Editing a nanobody against a bacterial DUF6036 protein

The target is a bacterial DUF6036 domain-containing protein, or possibly one domain of it. The site spans the helix and loop from Leu26 to Gln34, the strand and loop from Ile122 to Gly127, and the stretch from Ala158 to Tyr165, with Ile6, Ile132 and Ile134 nearby. Every structure and every statement about binding here comes from computational prediction, not measurement.

Target: MELHSIEEIAKVLNAEKIRYIVVGGLAVNAHGYQRFTNDIDLVISLEPDNIRRALYALISIGYNPSVPISPEDFAVAENRATWHEEKSMLVLKLWSDSHRRTPINVFIREPFDFDAEWEKVIYTAMGDVAKIPILSYNALIRMKEEAGREKDLLDISALRKLDPYRS

Starting nanobody: DVQLVESGGGVVQPGGSLRLSCVASGYTLSDYLMGWYRQAPGKEREKVAHITGKWFRIYADSAKGRFTISRDESKNTVYLQMNSLRPEDTAAYYCRAVYQASLDDYWGQGTLVTVSS

Backbone model:
Amino acid sequence: MELHSIEEIAKVLNAEKIRYIVVGGLAVNAHGYQRFTNDIDLVISLEPDNIRRALYALISIGYNPSVPISPEDFAVAENRATWHEEKSMLVLKLWSDSHRRTPINVFIREPFDFDAEWEKVIYTAMGDVAKIPILSYNALIRMKEEAGREKDLLDISALRKLDPYRS
Amino acid sequence: DVQLVESGGGVVQPGGSLRLSCVASGYTLSDYLMGWYRQAPGKEREKVAHITGKWFRIYADSAKGRFTISRDESKNTVYLQMNSLRPEDTAAYYCRAVYQASLDDYWGQGTLVTVSS
Repeated sequence: MELHSIEEIAKVLNAEKIRYIVVGGLAVNAHGYQRFTNDIDLVISLEPDNIRRALYALISIGYNPSVPISPEDFAVAENRATWHEEKSMLVLKLWSDSHRRTPINVFIREPFDFDAEWEKVIYTAMGDVAKIPILSYNALIRMKEEAGREKDLLDISALRKLDPYRS
Repeated sequence: DVQLVESGGGVVQPGGSLRLSCVASGYTLSDYLMGWYRQAPGKEREKVAHITGKWFRIYADSAKGRFTISRDESKNTVYLQMNSLRPEDTAAYYCRAVYQASLDDYWGQGTLVTVSS
């Protein structure tokens, strides 16, 4: 994962006023636990206009879906439901020859109430980008509890040790 | 062995500015999360800001737009620039370092900031 690639992603999404929340390992890093993470994990508002603008913005900086799914295909809720039910798909992966070390995962279903969590995002600054929306601490913990994999439990343990109110 | 020494506290009028410094010895800043916390009399200690890695900075809502956390690797020093100070910013300010490999934490002894007219 490379800083200039993350900056370009955030710049294009912010310029298009995309409603997106950074989750997963990068969110763990932002909350203070520096463990290895390779992908940028995004939850976006699944309103069709937000989907189209987000995916076309990422395409404009060189990203392509790993499977033959267009932004228009993704914008159709029935398609996303079918991909989840029939193919056990959780994310659409995007990759780029220009950003080979920074693949993107876009969730095809909301893992939380997006509108509620959008009001609670924590903004971080990074390089020249002033505001990158990060999933709140409590929602990040809940999301990892629901996932329940060994790495998620390790992330929860680390994040709880970083709790500023334990003296 | 990690030691943290805060400085830069003092008495200022509302609207004033202070820069706090936290000098670290015996370690490399990049291996640590570095943060500023504060505790007013009778209240719980709370996070003001933290910095991790090269570029992640997070601020408490009370600090956003007024305070800036930064670091100088060459001096092993973390700063908190505090602008537009208010009486409710009055507190003891503590530097915290969290070693990323073990998550052991270390605290400085604190520096007092008083904002009064």

Numbering is sequential along each chain, not by an antibody scheme. Each mutant is made from and compared with the reference, the best design so far. Edits are always to the binder.

1. Problem: What happens on changing leucine 33 to serine in CDR1 and threonine 52 to arginine in CDR2? Both original residues lie against target Gly32, and Thr52 also meets Gln34. Solution: The pair is predicted to weaken binding greatly, leaving no reliable pose. Lost nonpolar contact or crowding by arginine could be responsible.

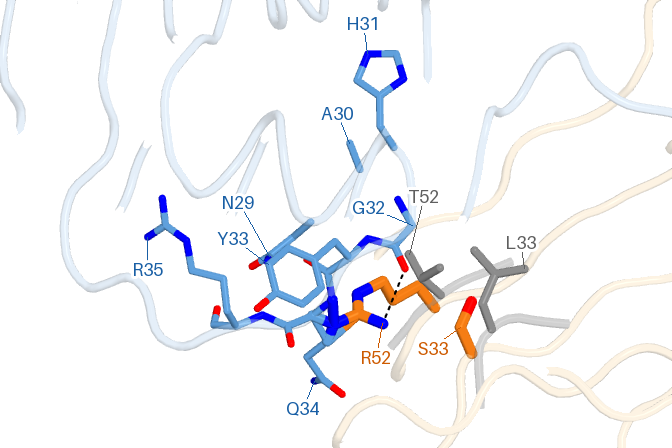
Binder edits Leu33 to Ser and Thr52 to Arg beside target Asn29 to Arg35, with old side chains gray, new ones orange and target residues blue. Dashes in these pictures mark polar contacts in a single prediction; the text goes by what most predictions agree on, which may be fewer bonds.

2. Problem: CDR1's Tyr32 has no stable target contact. What follows from tyrosine 32 to phenylalanine? Solution: The edit is predicted to be harmless. Phe32 makes no lasting contact either, so the hydroxyl seems dispensable. Binder Arg57 gains a backbone hydrogen bond with target Ala125, without evident benefit.

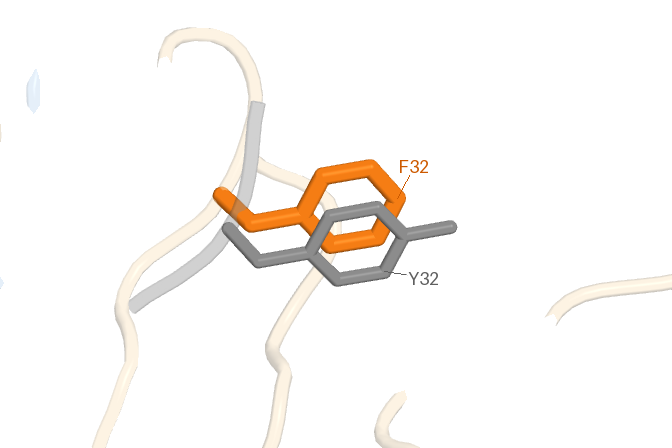
Binder Tyr32 to Phe, with no target residue close enough to draw.

3. Problem: In CDR2, Arg57's backbone hydrogen-bonds to target Thr124. In CDR3, Gln100 bonds to the backbone of target Gly32 and Gln34 and rests against the latter. How do arginine 57 to threonine and glutamine 100 to asparagine fare? Solution: Together they are predicted to be very harmful, and no dependable pose emerges. The shorter Asn100 may fail to reach the backbone, though neither edit is isolated.

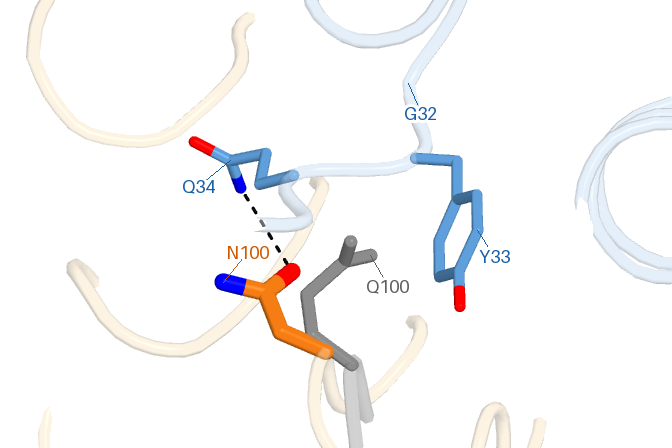
Binder Gln100 to Asn beside target Gly32, Tyr33 and Gln34.

4. Problem: What about valine 98 to proline, where CDR3 contacts target Leu162? Solution: Binding is predicted to weaken sharply, and the placement becomes uncertain. Proline restricts the backbone and lacks an amide hydrogen, so it may distort the loop.

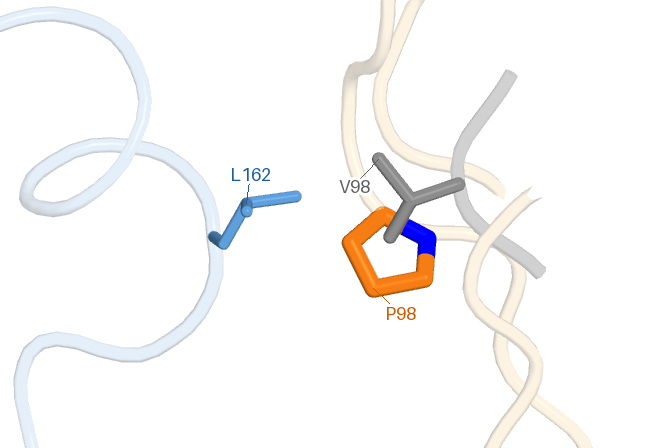
Binder Val98 to Pro beside target Leu162.

5. Problem: Binder Leu33 and Gln100 both meet target Gly32. What comes of leucine 33 to tyrosine with glutamine 100 to glutamate? Solution: This mutant is predicted to weaken binding and has no trustworthy pose. Tyrosine may be too bulky, or glutamate may fail because it cannot donate hydrogen bonds to backbone carbonyls.

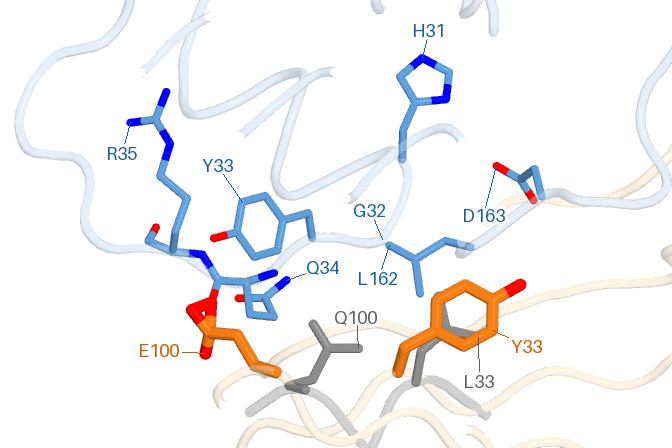
Binder Leu33 to Tyr and Gln100 to Glu near target His31 to Arg35, Leu162 and Asp163.

6. Problem: CDR1's Ser30 only grazes target Gln34. What does serine 30 to asparagine do? Solution: Predicted binding is about unchanged. Asn30 remains peripheral, which probably explains the tolerance. The backbone bond between binder Arg57 and target Ala125 appears again.

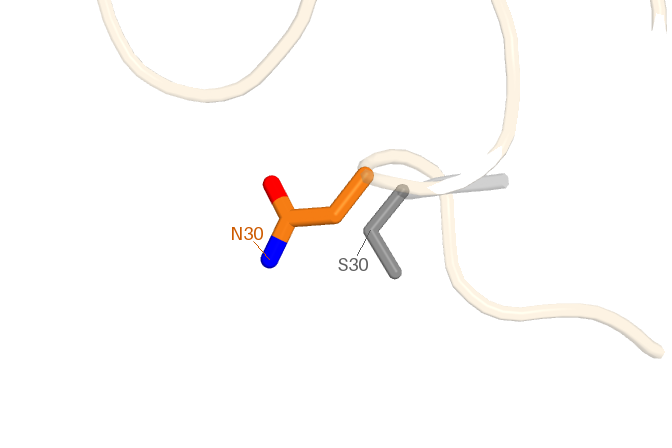
Binder Ser30 to Asn, with no target residue within drawing range.

7. Problem: What results from arginine 57 to asparagine alone, at the backbone bond to target Thr124? Solution: The swap is predicted to be harmless. Asn57 keeps that bond, which needs no arginine side chain. This shifts suspicion in mutant 3 toward Asn100, without clearing threonine.

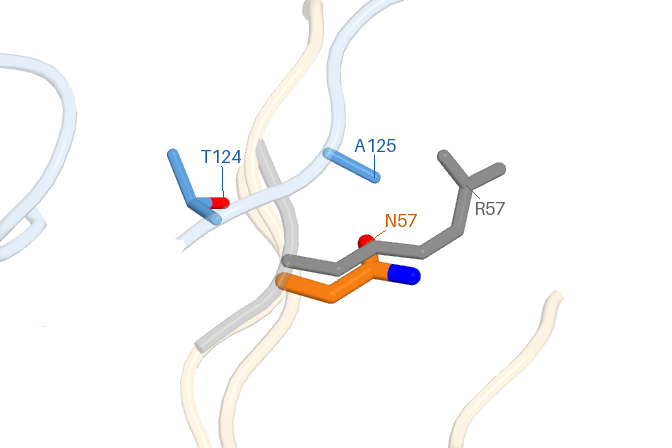
Binder Arg57 to Asn beside target Thr124 and Ala125.

8. Problem: What if the edit is tyrosine 32 to glutamate, replacing a ring that has no steady partner? Solution: Little changes in predicted binding. Glu32 also has no steady partner, presumably why its charge is tolerated. Binder Arg57 adds the Ala125 bond, and binder Arg96 now leans on target Leu162.

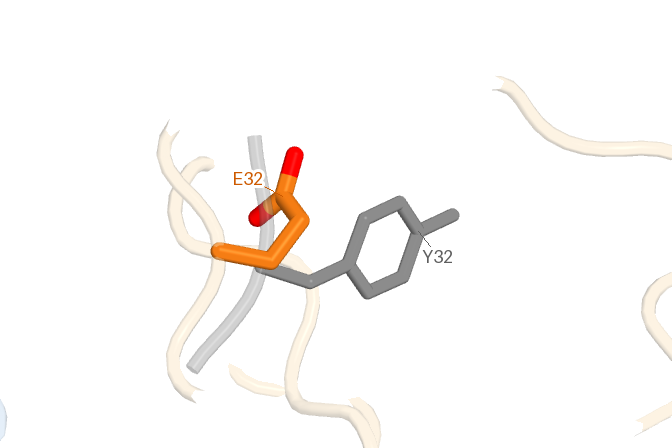
Binder Tyr32 to Glu, with no target residue near enough to show.

9. Problem: CDR3's Leu103 nestles against target Tyr33, Ala158 and Lys161. How does leucine 103 to valine compare? Solution: It is predicted to weaken binding severely, with no convincing pose. Valine is also hydrophobic, but is shorter and branches earlier, so it probably cannot span these partners.

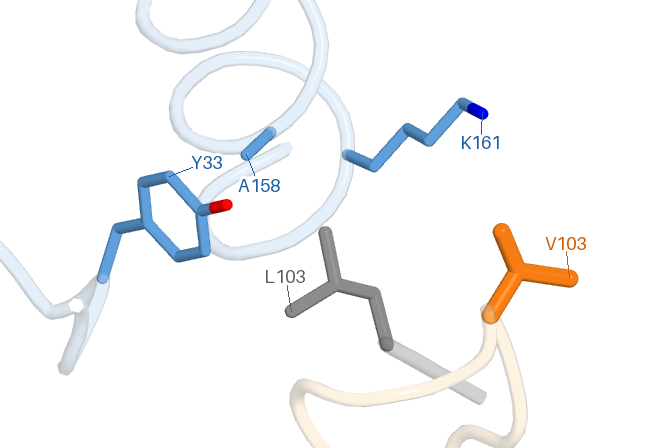
Binder Leu103 to Val beside target Tyr33, Ala158 and Lys161.

10. Problem: CDR2's His50 hydrogen-bonds to the backbone of target Ala30 and contacts His31. What is the effect of histidine 50 to phenylalanine? Solution: The edit is predicted to be very harmful, and the pose is unresolved. Phenylalanine keeps a ring but cannot make that bond, and its extra bulk may also interfere.

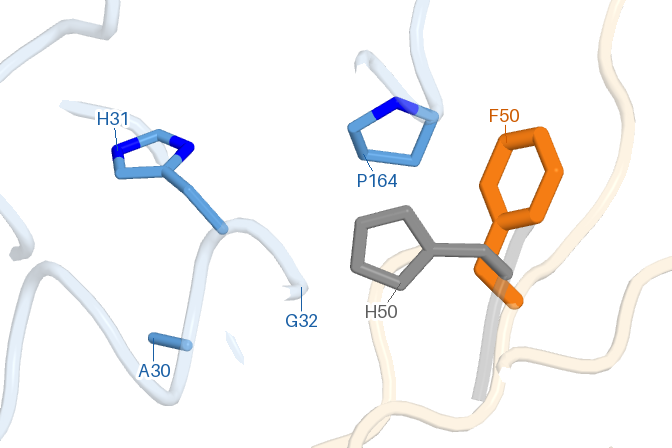
Binder His50 to Phe near target Ala30, His31, Gly32 and Pro164.

11. Problem: CDR2's Phe56 sits among target Leu26, Asn29, Ala30, Thr124 and Met126. What happens with phenylalanine 56 to arginine? Solution: A large weakening of binding is predicted, without a credible pose. This mostly nonpolar pocket likely disfavors a buried charge.

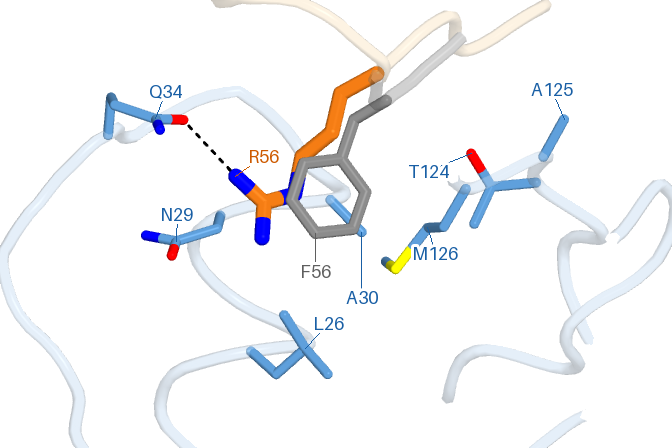
Binder Phe56 to Arg among target Leu26, Asn29, Ala30, Gln34 and Thr124 to Met126.

12. Problem: CDR2's Trp55 covers target Leu3, Ile6 and Met126. What does tryptophan 55 to leucine bring? Solution: It is predicted to strengthen binding and becomes the reference. Leu55 merely brushes target Ala125 and Met126, but binder Lys54 gains a backbone bond to target Gln34, and binder Arg57 both bonds with and rests on Ala125. Binder Thr52 and Ile58 loosen from target Gly32 and Ala30, respectively. Removing the large ring may let the loop settle differently.

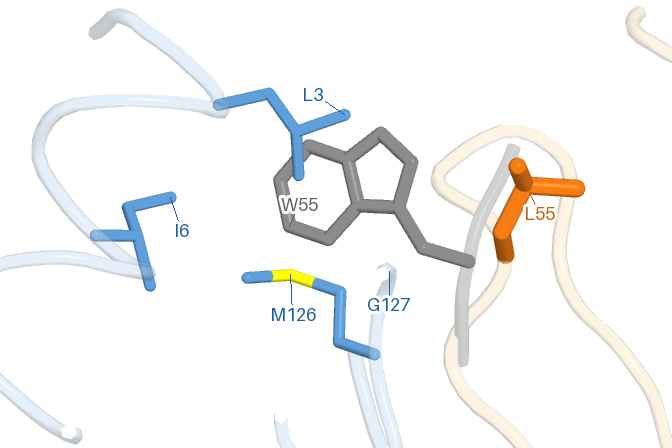
Binder Trp55 to Leu near target Leu3, Ile6, Met126 and Gly127.

13. Problem: Binder Lys54 hydrogen-bonds to target Asn29 and, through its backbone, Gln34, while Phe56 occupies its pocket. How do lysine 54 to serine and phenylalanine 56 to tryptophan fare? Solution: The pair is predicted to be helpful, and both carry forward. Ser54 bonds to Gln34 but not Asn29. Trp56 keeps the pocket contacts and adds target Ile132 and Ile134. Fuller packing is a plausible reason, though the credit cannot be divided.

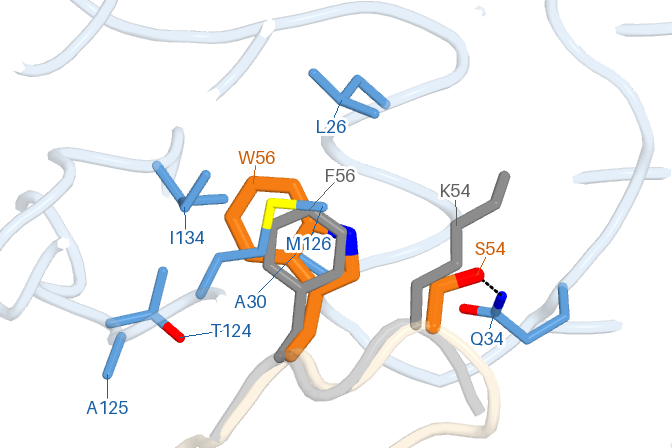
Binder Lys54 to Ser and Phe56 to Trp near target Leu26, Ala30, Gln34, Thr124 to Met126 and Ile134.

14. Problem: Binder Leu55 skims target Ala125, Met126 and Gly127. What follows from leucine 55 to glycine? Solution: This is predicted to strengthen binding, giving a new reference. Gly55 has only faint contacts, while binder Trp56 trades target Ile134 for Ile6 and binder Ile58 gains target Thr124. Less bulk and more backbone freedom may help these neighbors seat themselves.

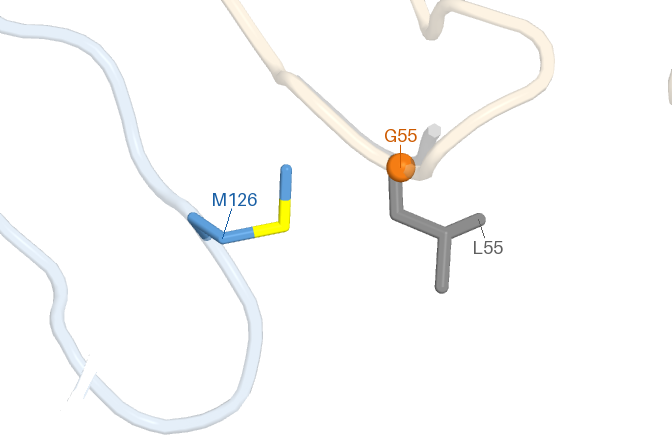
Binder Leu55 to Gly beside target Met126.

15. Problem: What comes of leucine 33 to glutamine, at the contact with target Gly32? Solution: The edit is predicted to be very harmful. Gln33 makes only glancing contact with target His31, Gly32 and Leu162. Binder Trp56 loses target Ile6 and Asn29, and binder Arg96 loses Pro164. Leucine's nonpolar shape seems to support the wider interface, consistent with mutants 1 and 5.

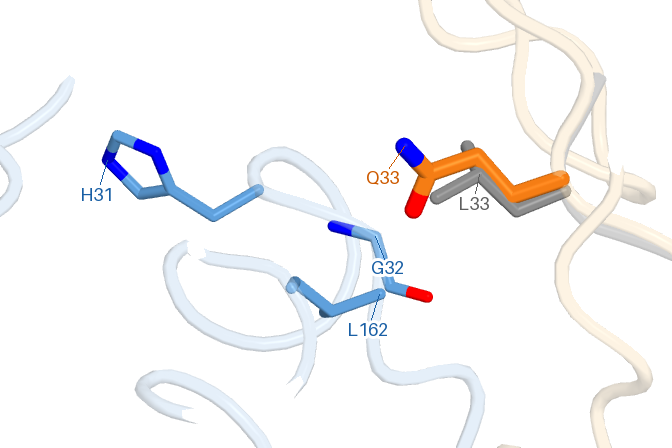
Binder Leu33 to Gln near target His31, Gly32 and Leu162.

16. Problem: Binder Thr52 lightly touches target Asn29, Ala30, Gly32 and Gln34, and Gly53's backbone bonds to Gln34. What about threonine 52 to asparagine with glycine 53 to valine? Solution: Together they are predicted to weaken binding. Asn52 bonds to the Asn29 backbone, but Val53 contacts Gln34 without glycine's bond. Binder Trp56 exchanges target Asn29 for Ile134, and binder Arg96 loses Pro164. Valine may strain the turn, although neither edit is tested alone.

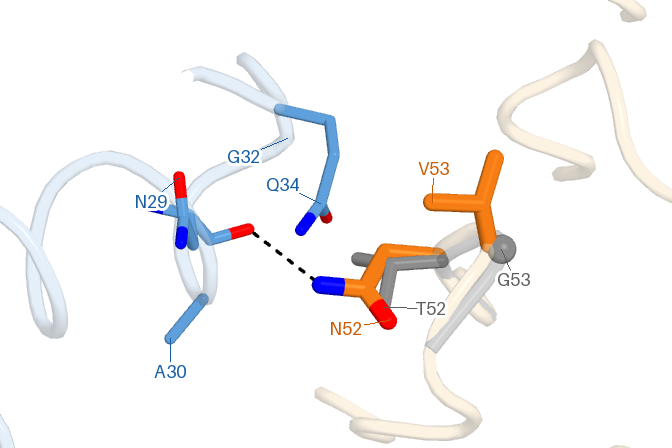
Binder Thr52 to Asn and Gly53 to Val near target Asn29, Ala30, Gly32 and Gln34.

The best design is mutant 14, carrying Ser54, Gly55 and Trp56. It is predicted to bind far more strongly than the start, with a confidently modelled interface.

Final nanobody: DVQLVESGGGVVQPGGSLRLSCVASGYTLSDYLMGWYRQAPGKEREKVAHITGSGWRIYADSAKGRFTISRDESKNTVYLQMNSLRPEDTAAYYCRAVYQASLDDYWGQGTLVTVSS

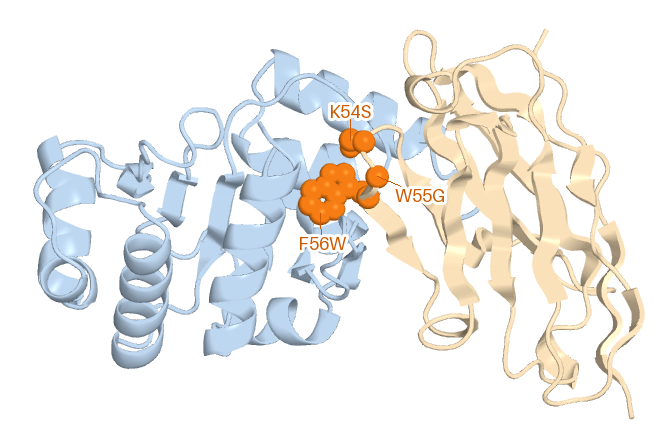
The final complex, with the target pale blue, the binder pale orange and side chains that differ from the start as orange spheres.

What does this target want? The predictions favor a large aromatic at binder position 56, in the pocket around target Leu26 and Met126, with glycine at 55. They favor hydrogen bonds from binder His50 and Gln100 to the target backbone between Ala30 and Gln34, and from binder Gly53 and Ser54 to Gln34, though only His50 is tested alone. Binder Leu33, Val98 and Leu103 supply closely fitted nonpolar contacts, while framework Tyr37, Arg45 and Trp107, all untested, meet target Tyr165. Binder positions 30, 32 and 57 tolerate some change. The predictions disfavor arginine at 56, bulk at 55, phenylalanine at 50, glutamine at 33, proline at 98 and a shortened side chain at 103.